Interviewer: What surface does the binder cover on this putative cytochrome c assembly protein from Sulfurihydrogenibium?

The target sequence: MFKKFASVVLLLVGLSFANPQDLIGKKFVDFYGKDESGKVVKASEYIGKGKPAVIVYWAIGDVDTYKVLPKINQLYKKYKDKVIFIAPLLSVSNPKEVQEAKKFIPIDMPVWLAGSDSIKGYSIEKVDVPYLVFIDKNGNIVDIMTTARDIKKIEENIKKLL

The starting minibinder: MSEKEKLIEKAVEDFSNGFAEAFYEVKDEGNLEKYIKILRFIVAYYIRMFLREYYKENGGISEEELKALIKEVMSRVKKREDEFLEKEEKASQ

The predicted pose of the binder on its target:
């Protein structure tokens, strides 16, 4: 289902979940993924090690991703020497889908196949993408943006990390 | 009609309507031809995800049958997409 229809197909899950904003000021939530070669990777091996980081959660089926992610990729190119970027992809049925999506989206930042620990740890729902986590050099979350579309605000947040 | 035929009819209707709605979200963007290709890709992605999840939860078909079903739904949805785009081109003349 498209983004609008996905919200109509709502979850009846009566679960309590943390508000993503409640994570601000705390240590980032560690997570595993697989890189594009299939190697298991762990966020704490890169984040909190003296460089700030931006985690960019995205999904193939989100139309706004195709409008916004190319602009985020420009920010990656601009800041990659000072800021770690990781782009965890949600809800992949086949790794070949990453390569197909890249035909439409220039993504030069590392792409990880995200696991359930990312979804659980950050309370990410499919409608929240692009979902950005801004993390300082010590591993503390400075801000989170859900349904991120404002590229000026995204860059302001990156500059605050420097 | 069979449960499978009901599933196919519903999927074709839902994904065709989703394509039409998404078209209006992008029709004023530059490079409309590119966004049409993106929308077809997204619809094909959702068809695969939906049918794989449906039968993962419900069982009862082989991988070969699932691939054939995906291809059938994709073909019918593509026909609806083409018809929609033809109507939009005529309306813009």
């Amino acid at each position: 289902m498209f983004k609008k229809f996905a919200s109509v197909v709502l979850l009846l899950v009566g679960l309590s979940f943390a508000n993503p904003q409640d994570l601000i000021g705390k240590k980032f939530v560690d997570f595993y993924g697989k890189d594009e070669s299939g190697k298991v990777v762990k966020a704490s091996e890169y984040i909190g090690k003296g460089k700030p980081a931006v985690i960019v959660y995205w999904a193939i089926g989100d139309v706004d991703t195709y409008k916004v992610l190319p602009k985020i990729n420009q920010l990656y190119k601009k800041y990659k020497d000072k800021v770690i970027f990781i782009a965890p992809l949600l809800s992949v049925s086949n790794p070949k889908e990453v390569q197909e999506a890249k035909k439409f989206i220039p993504i030069d930042m590392p792409v990880w196949l995200a696991g359930s620990d990312s979804i659980k740890g950050y309370s990410i729902e499919k409608v929240d993408v692009p979902y950005l986590v801004f993390i300082d050099k010590n591993g503390n979350i400075v801000d989170i943006m859900t349904t991120a579309r404002d590229i000026k605000k995204i860059e302001e947040n990156i500059k605050k990390l420097l | 009609m069979s449960e499978k035929e009901k599933l196919i009819e519903k999927a074709v209707e839902d994904f065709s309507n989703g394509f039409a709605e998404a078209f209006y979200e992008v029709k004023d963007e530059g490079n409309l031809e590119k966004y049409i290709k993106i929308l077809r890709f997204i619809v094909a992605y959702y068809i695969r995800m939906f049918l794989r999840e449906y039968y993962k939860e419900n069982g009862g078909i082989s991988e070969e049958e699932l691939k054939a079903l995906i291809k059938e739904v994709m073909s019918r949805v593509k026909k609806r997409e083409d018809e929609f785009l033809e109507k939009e081109e005529k309306a813009s003349q």

Designer: It covers a largely hydrophobic patch formed by the target's Phe2, Ile60, Gly61, Val63, Tyr66 and Phe104, bordered by the charged Lys67 and Glu97. The binder's second helix supplies most of the contacts. The structures, and whether an edit strengthens, weakens or maintains binding, are computed rather than measured.

Interviewer: Each step edits the working design, the best so far. What does I38M do in the second helix?

Designer: Predicted binding is greatly reduced. The binder's Ile38 rests against target Tyr66 and Phe104, while the methionine variant cannot be placed reliably. Methionine is also hydrophobic, so isoleucine's particular shape probably matters. Ile38 stays.

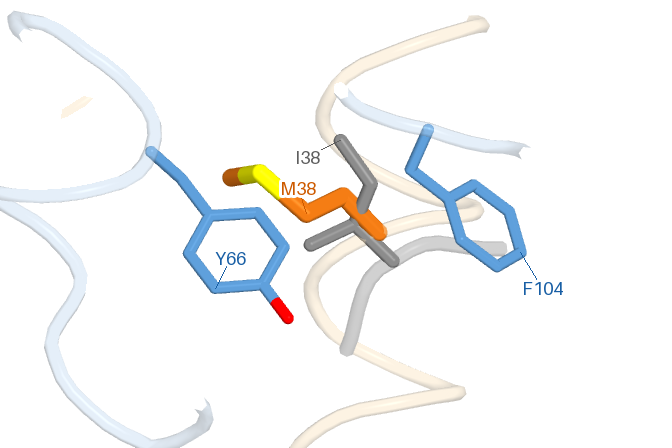
I38M beside target Tyr66 and Phe104, with the old side chain gray, the new one orange and target residues blue. Dashes in these pictures mark polar contacts in a single prediction; the text goes by what most predictions agree on, which may be fewer bonds.

Interviewer: And K37F, next door?

Designer: A large predicted loss, so Lys37 stays. The lysine lies against target Phe104, and with phenylalanine no dependable binding arrangement emerges. There are no new contacts to explain why.

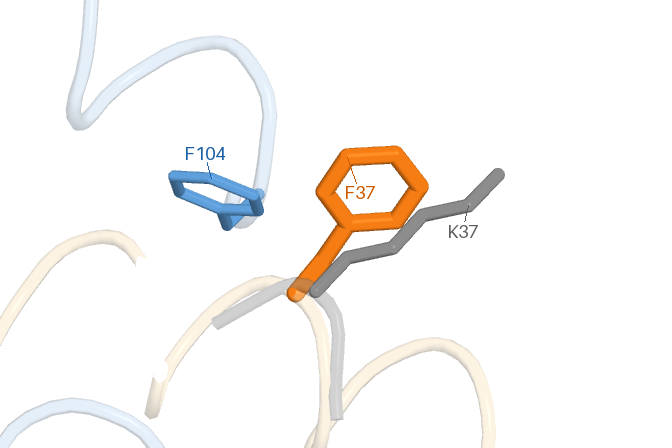
K37F with target Phe104.

Interviewer: What about Y35M, earlier in that helix?

Designer: Predicted binding is essentially unchanged. The binder's Tyr35 leans on target Lys67, whereas methionine only grazes Val63 and Lys67. The binder shifts and loses hydrogen bonds to target Lys67 and Ser91, at no evident cost. The edit is not kept.

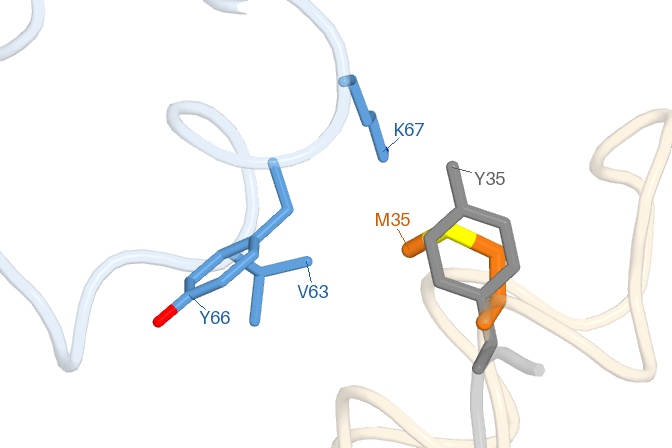
Y35M with target Val63, Tyr66 and Lys67.

Interviewer: How does E29Y fare, in the loop between the helices?

Designer: Predicted affinity holds about level. The binder's Glu29 forms a salt bridge with target Lys67. Tyrosine instead touches Val63 and Lys67 and hydrogen-bonds to Asp64, while other contacts with Lys67 disappear. It looks like an even trade, and Glu29 remains.

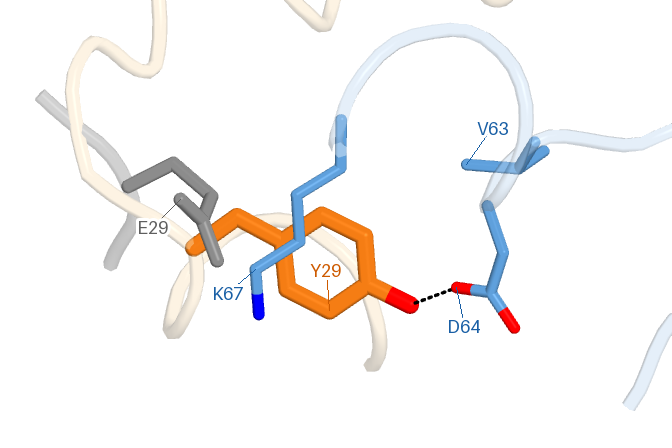
E29Y with target Val63, Asp64 and Lys67.

Interviewer: Back in the second helix, what comes of Y45T?

Designer: Predicted affinity decreases. The binder's Tyr45 spans target Ile60, Gly61 and Glu97 and hydrogen-bonds to the Ser91 backbone. Threonine retains only Ile60, presumably being too short to reach the rest. Tyr45 stays.

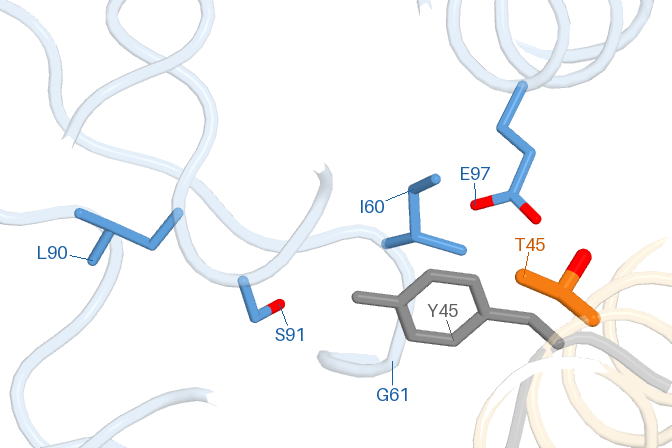
Y45T with target Ile60, Gly61, Ser91 and Glu97.

Interviewer: And I42V, a turn earlier?

Designer: Predicted binding is reduced. The binder's Ile42 sits centrally, among target Phe2, Gly61, Val63 and Tyr66. The valine variant's placement is uncertain, but having one carbon fewer may leave this site underfilled. The edit is dropped.

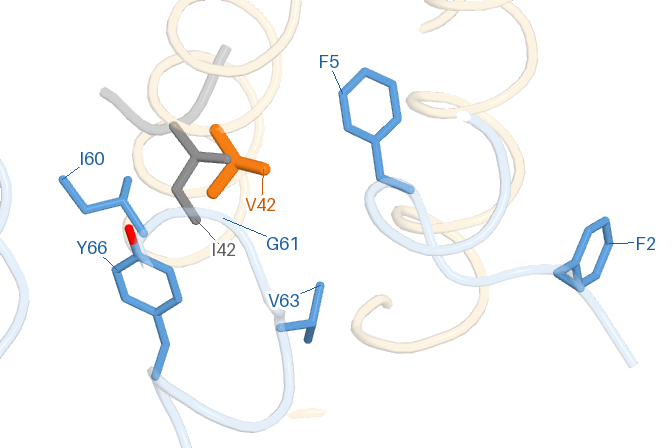
I42V with target Phe2, Gly61, Val63 and Tyr66.

Interviewer: What happens with I38A?

Designer: Predicted affinity decreases sharply, and no reliable complex emerges. Alanine's lone methyl group probably cannot replace isoleucine against the rings of target Tyr66 and Phe104. The working design is still the starting sequence.

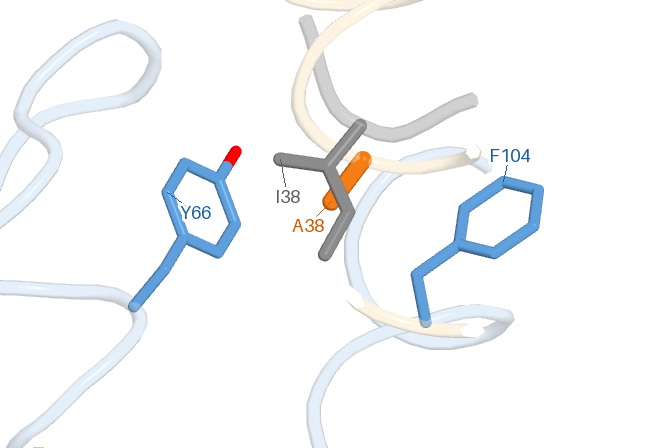
I38A with target Tyr66 and Phe104.

Interviewer: What does Y35W give?

Designer: A predicted gain. Tryptophan keeps tyrosine's contact with target Lys67 and adds Tyr66, while the binder's Glu25 picks up target Met1. The broader ring plausibly covers more of the hydrophobic patch's edge. Trp35 enters the working design.

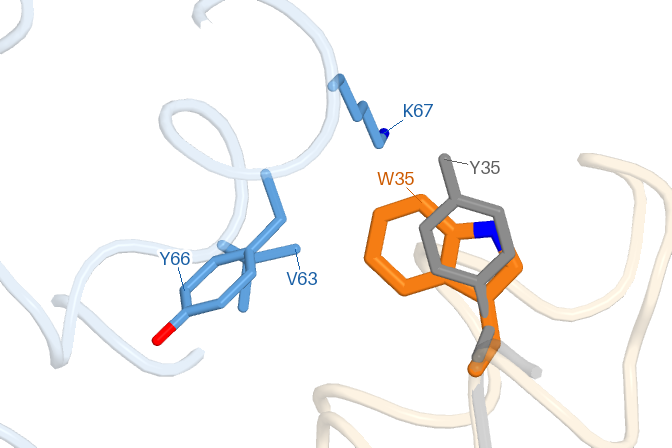
Y35W with target Val63, Tyr66 and Lys67.

Interviewer: And Y46N, farther along the second helix?

Designer: Predicted binding is improved. In the working design, Tyr46 touches target Phe5, Val9 and Gly61 and hydrogen-bonds to the Gly61 backbone. Asparagine preserves that bond and the Phe5 contact, although the binder's Glu29 loses its salt bridge. A compact polar group may fit more comfortably against the target's loop, but the contacts alone don't explain the gain. Asn46 is carried forward with Trp35.

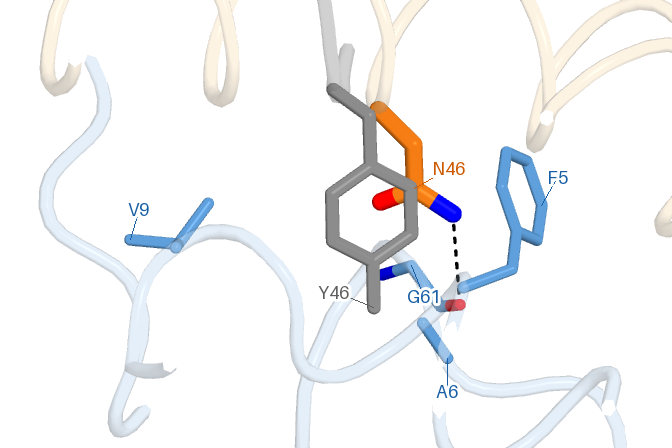
Y46N with target Phe5, Val9 and Gly61.

Interviewer: How does I38F compare with that working design?

Designer: It brings a large predicted loss. Phenylalanine still meets target Tyr66 and Phe104, but the binder's Glu29 parts from target Lys67. The bulkier ring may disturb how the helix sits, since touching the same partners need not mean fitting them equally well. Ile38 is retained.

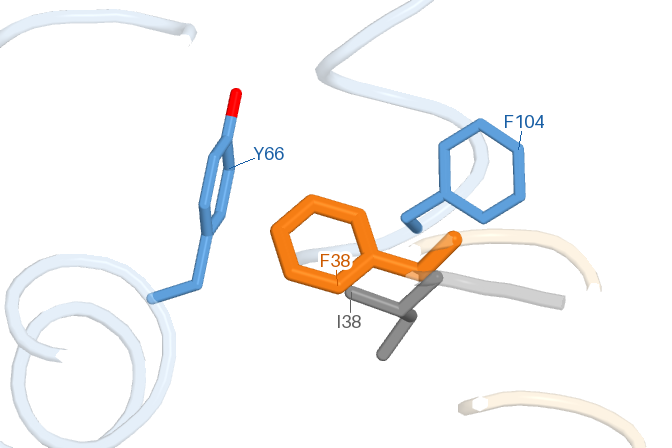
I38F with target Tyr66 and Phe104.

Interviewer: What about E21L, in the first helix?

Designer: Predicted binding is about the same. The binder's Glu21 only brushes target Met1 and Phe2, and leucine makes no lasting contact. A few contacts change elsewhere, but the position seems peripheral, and the edit is left out.

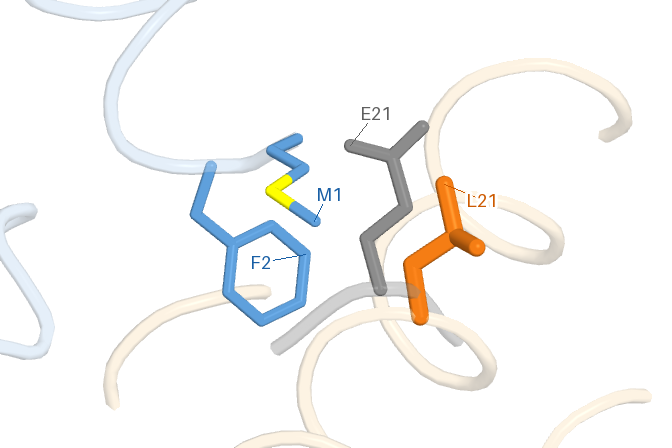
E21L with target Met1 and Phe2.

Interviewer: And R48N, in the second helix?

Designer: There is no appreciable change in predicted affinity. The binder's Arg48 forms a salt bridge with target Glu97, which asparagine scarcely reaches. That pair may contribute little, as is common where water competes for the charges. Arg48 remains.

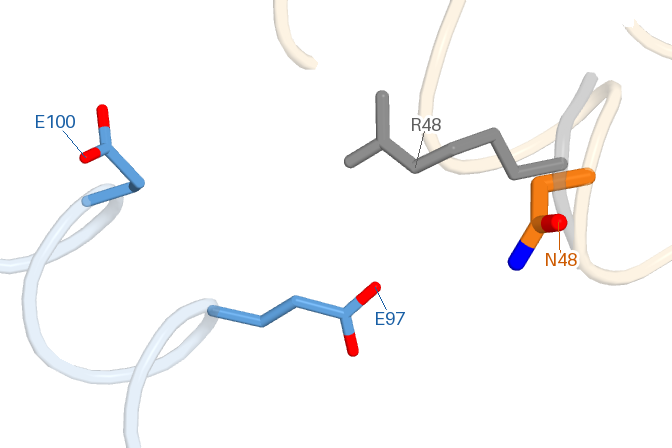
R48N with target Glu97 and Glu100.

Interviewer: What follows from W35D?

Designer: Predicted binding is severely reduced. Tryptophan's contacts with target Tyr66 and Lys67 vanish, aspartate finds no stable partner, and the binder's Glu29 also leaves Lys67. This site apparently needs nonpolar surface more than a charge opposite the lysine's. Trp35 stays.

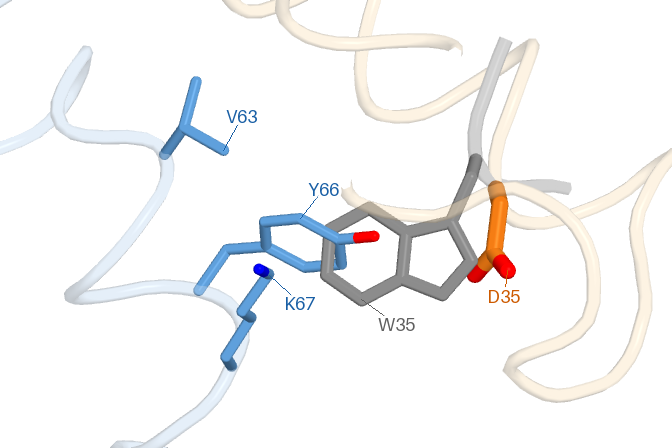
W35D with target Val63, Tyr66 and Lys67.

Interviewer: How does I42L turn out?

Designer: As a predicted loss. Leucine keeps target Gly61, Val63 and Tyr66 but misses Phe2, which also loses contact with the binder's Ala22. The two side chains are the same size, so the position of the branch likely matters. Ile42 is kept.

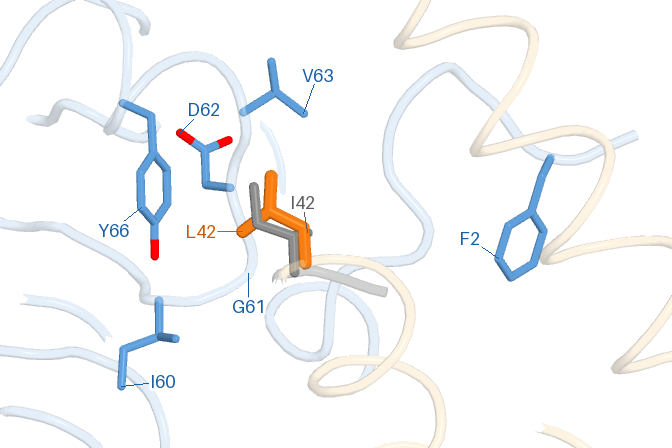
I42L with target Phe2, Gly61, Val63 and Tyr66.

Interviewer: What does N17W do in the first helix?

Designer: It leaves predicted binding effectively unchanged. Neither asparagine nor tryptophan engages the target consistently, so the added bulk seems to have nothing to rest on. The edit is not adopted.

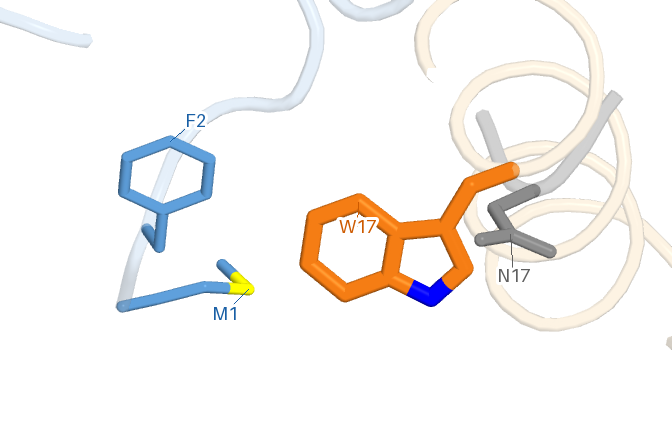
N17W with target Met1 and Phe2.

Interviewer: And F41H, in the second helix?

Designer: Predicted affinity decreases. The binder's Phe41 nestles among target Ile60, Glu100, Ala101 and Phe104. Histidine gives up Ile60 and Ala101 and picks up Tyr66. Its smaller, more polar ring probably suits this hydrophobic site less, even with the binder's Glu29 salt bridge restored. Phe41 stays.

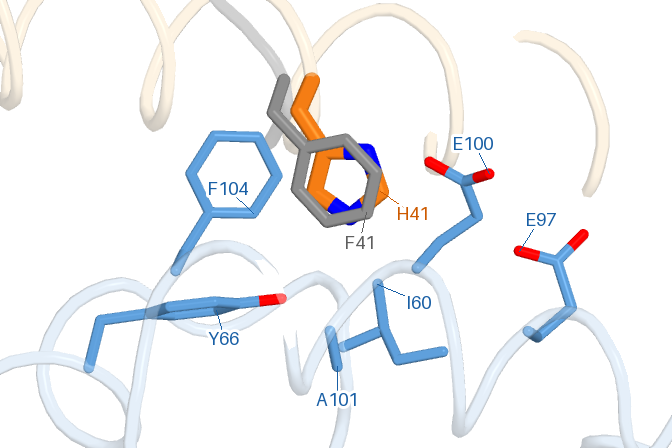
F41H with target Ile60, Tyr66, Glu100, Ala101 and Phe104.

Interviewer: Which design ranks best overall?

Designer: The one carrying Y35W and Y46N, whose predicted binding is greatly improved over the start and whose interface is modelled with confidence.

Its sequence: MSEKEKLIEKAVEDFSNGFAEAFYEVKDEGNLEKWIKILRFIVAYNIRMFLREYYKENGGISEEELKALIKEVMSRVKKREDEFLEKEEKASQ

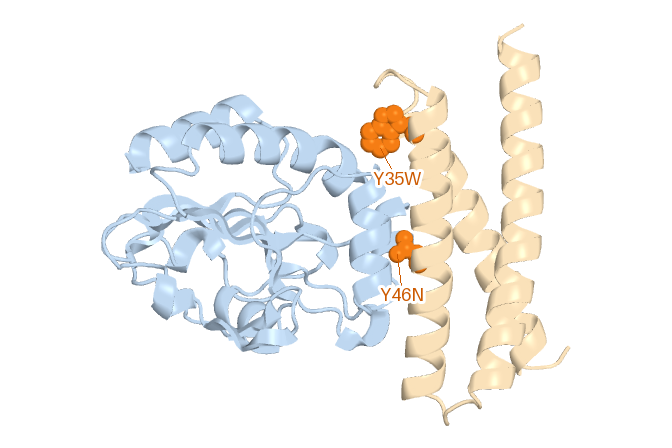
The final complex, with the target pale blue, the binder pale orange and the Y35W and Y46N side chains as orange spheres.

Interviewer: So what does this target want from a binder?

Designer: The predictions favor a closely fitted hydrophobic face on the second helix. The binder's Ile38 meets target Tyr66 and Phe104, its Phe41 lies between target Ile60 and Phe104, and its Ile42 reaches from target Phe2 to Tyr66. Around that core, they favor tryptophan at binder position 35, tyrosine's long reach at 45, and a compact asparagine at 46 that hydrogen-bonds to the target's Gly61 backbone.

They disfavor methionine, alanine or phenylalanine at binder position 38, and even close relatives of isoleucine at 42. Aspartate at 35, phenylalanine at 37, histidine at 41 and threonine at 45 are also best avoided. Positions 17, 21, 29 and 48 tolerate the edits tried, which suggests that predicted binding depends more on the shape of the core than on the salt bridges at its rim.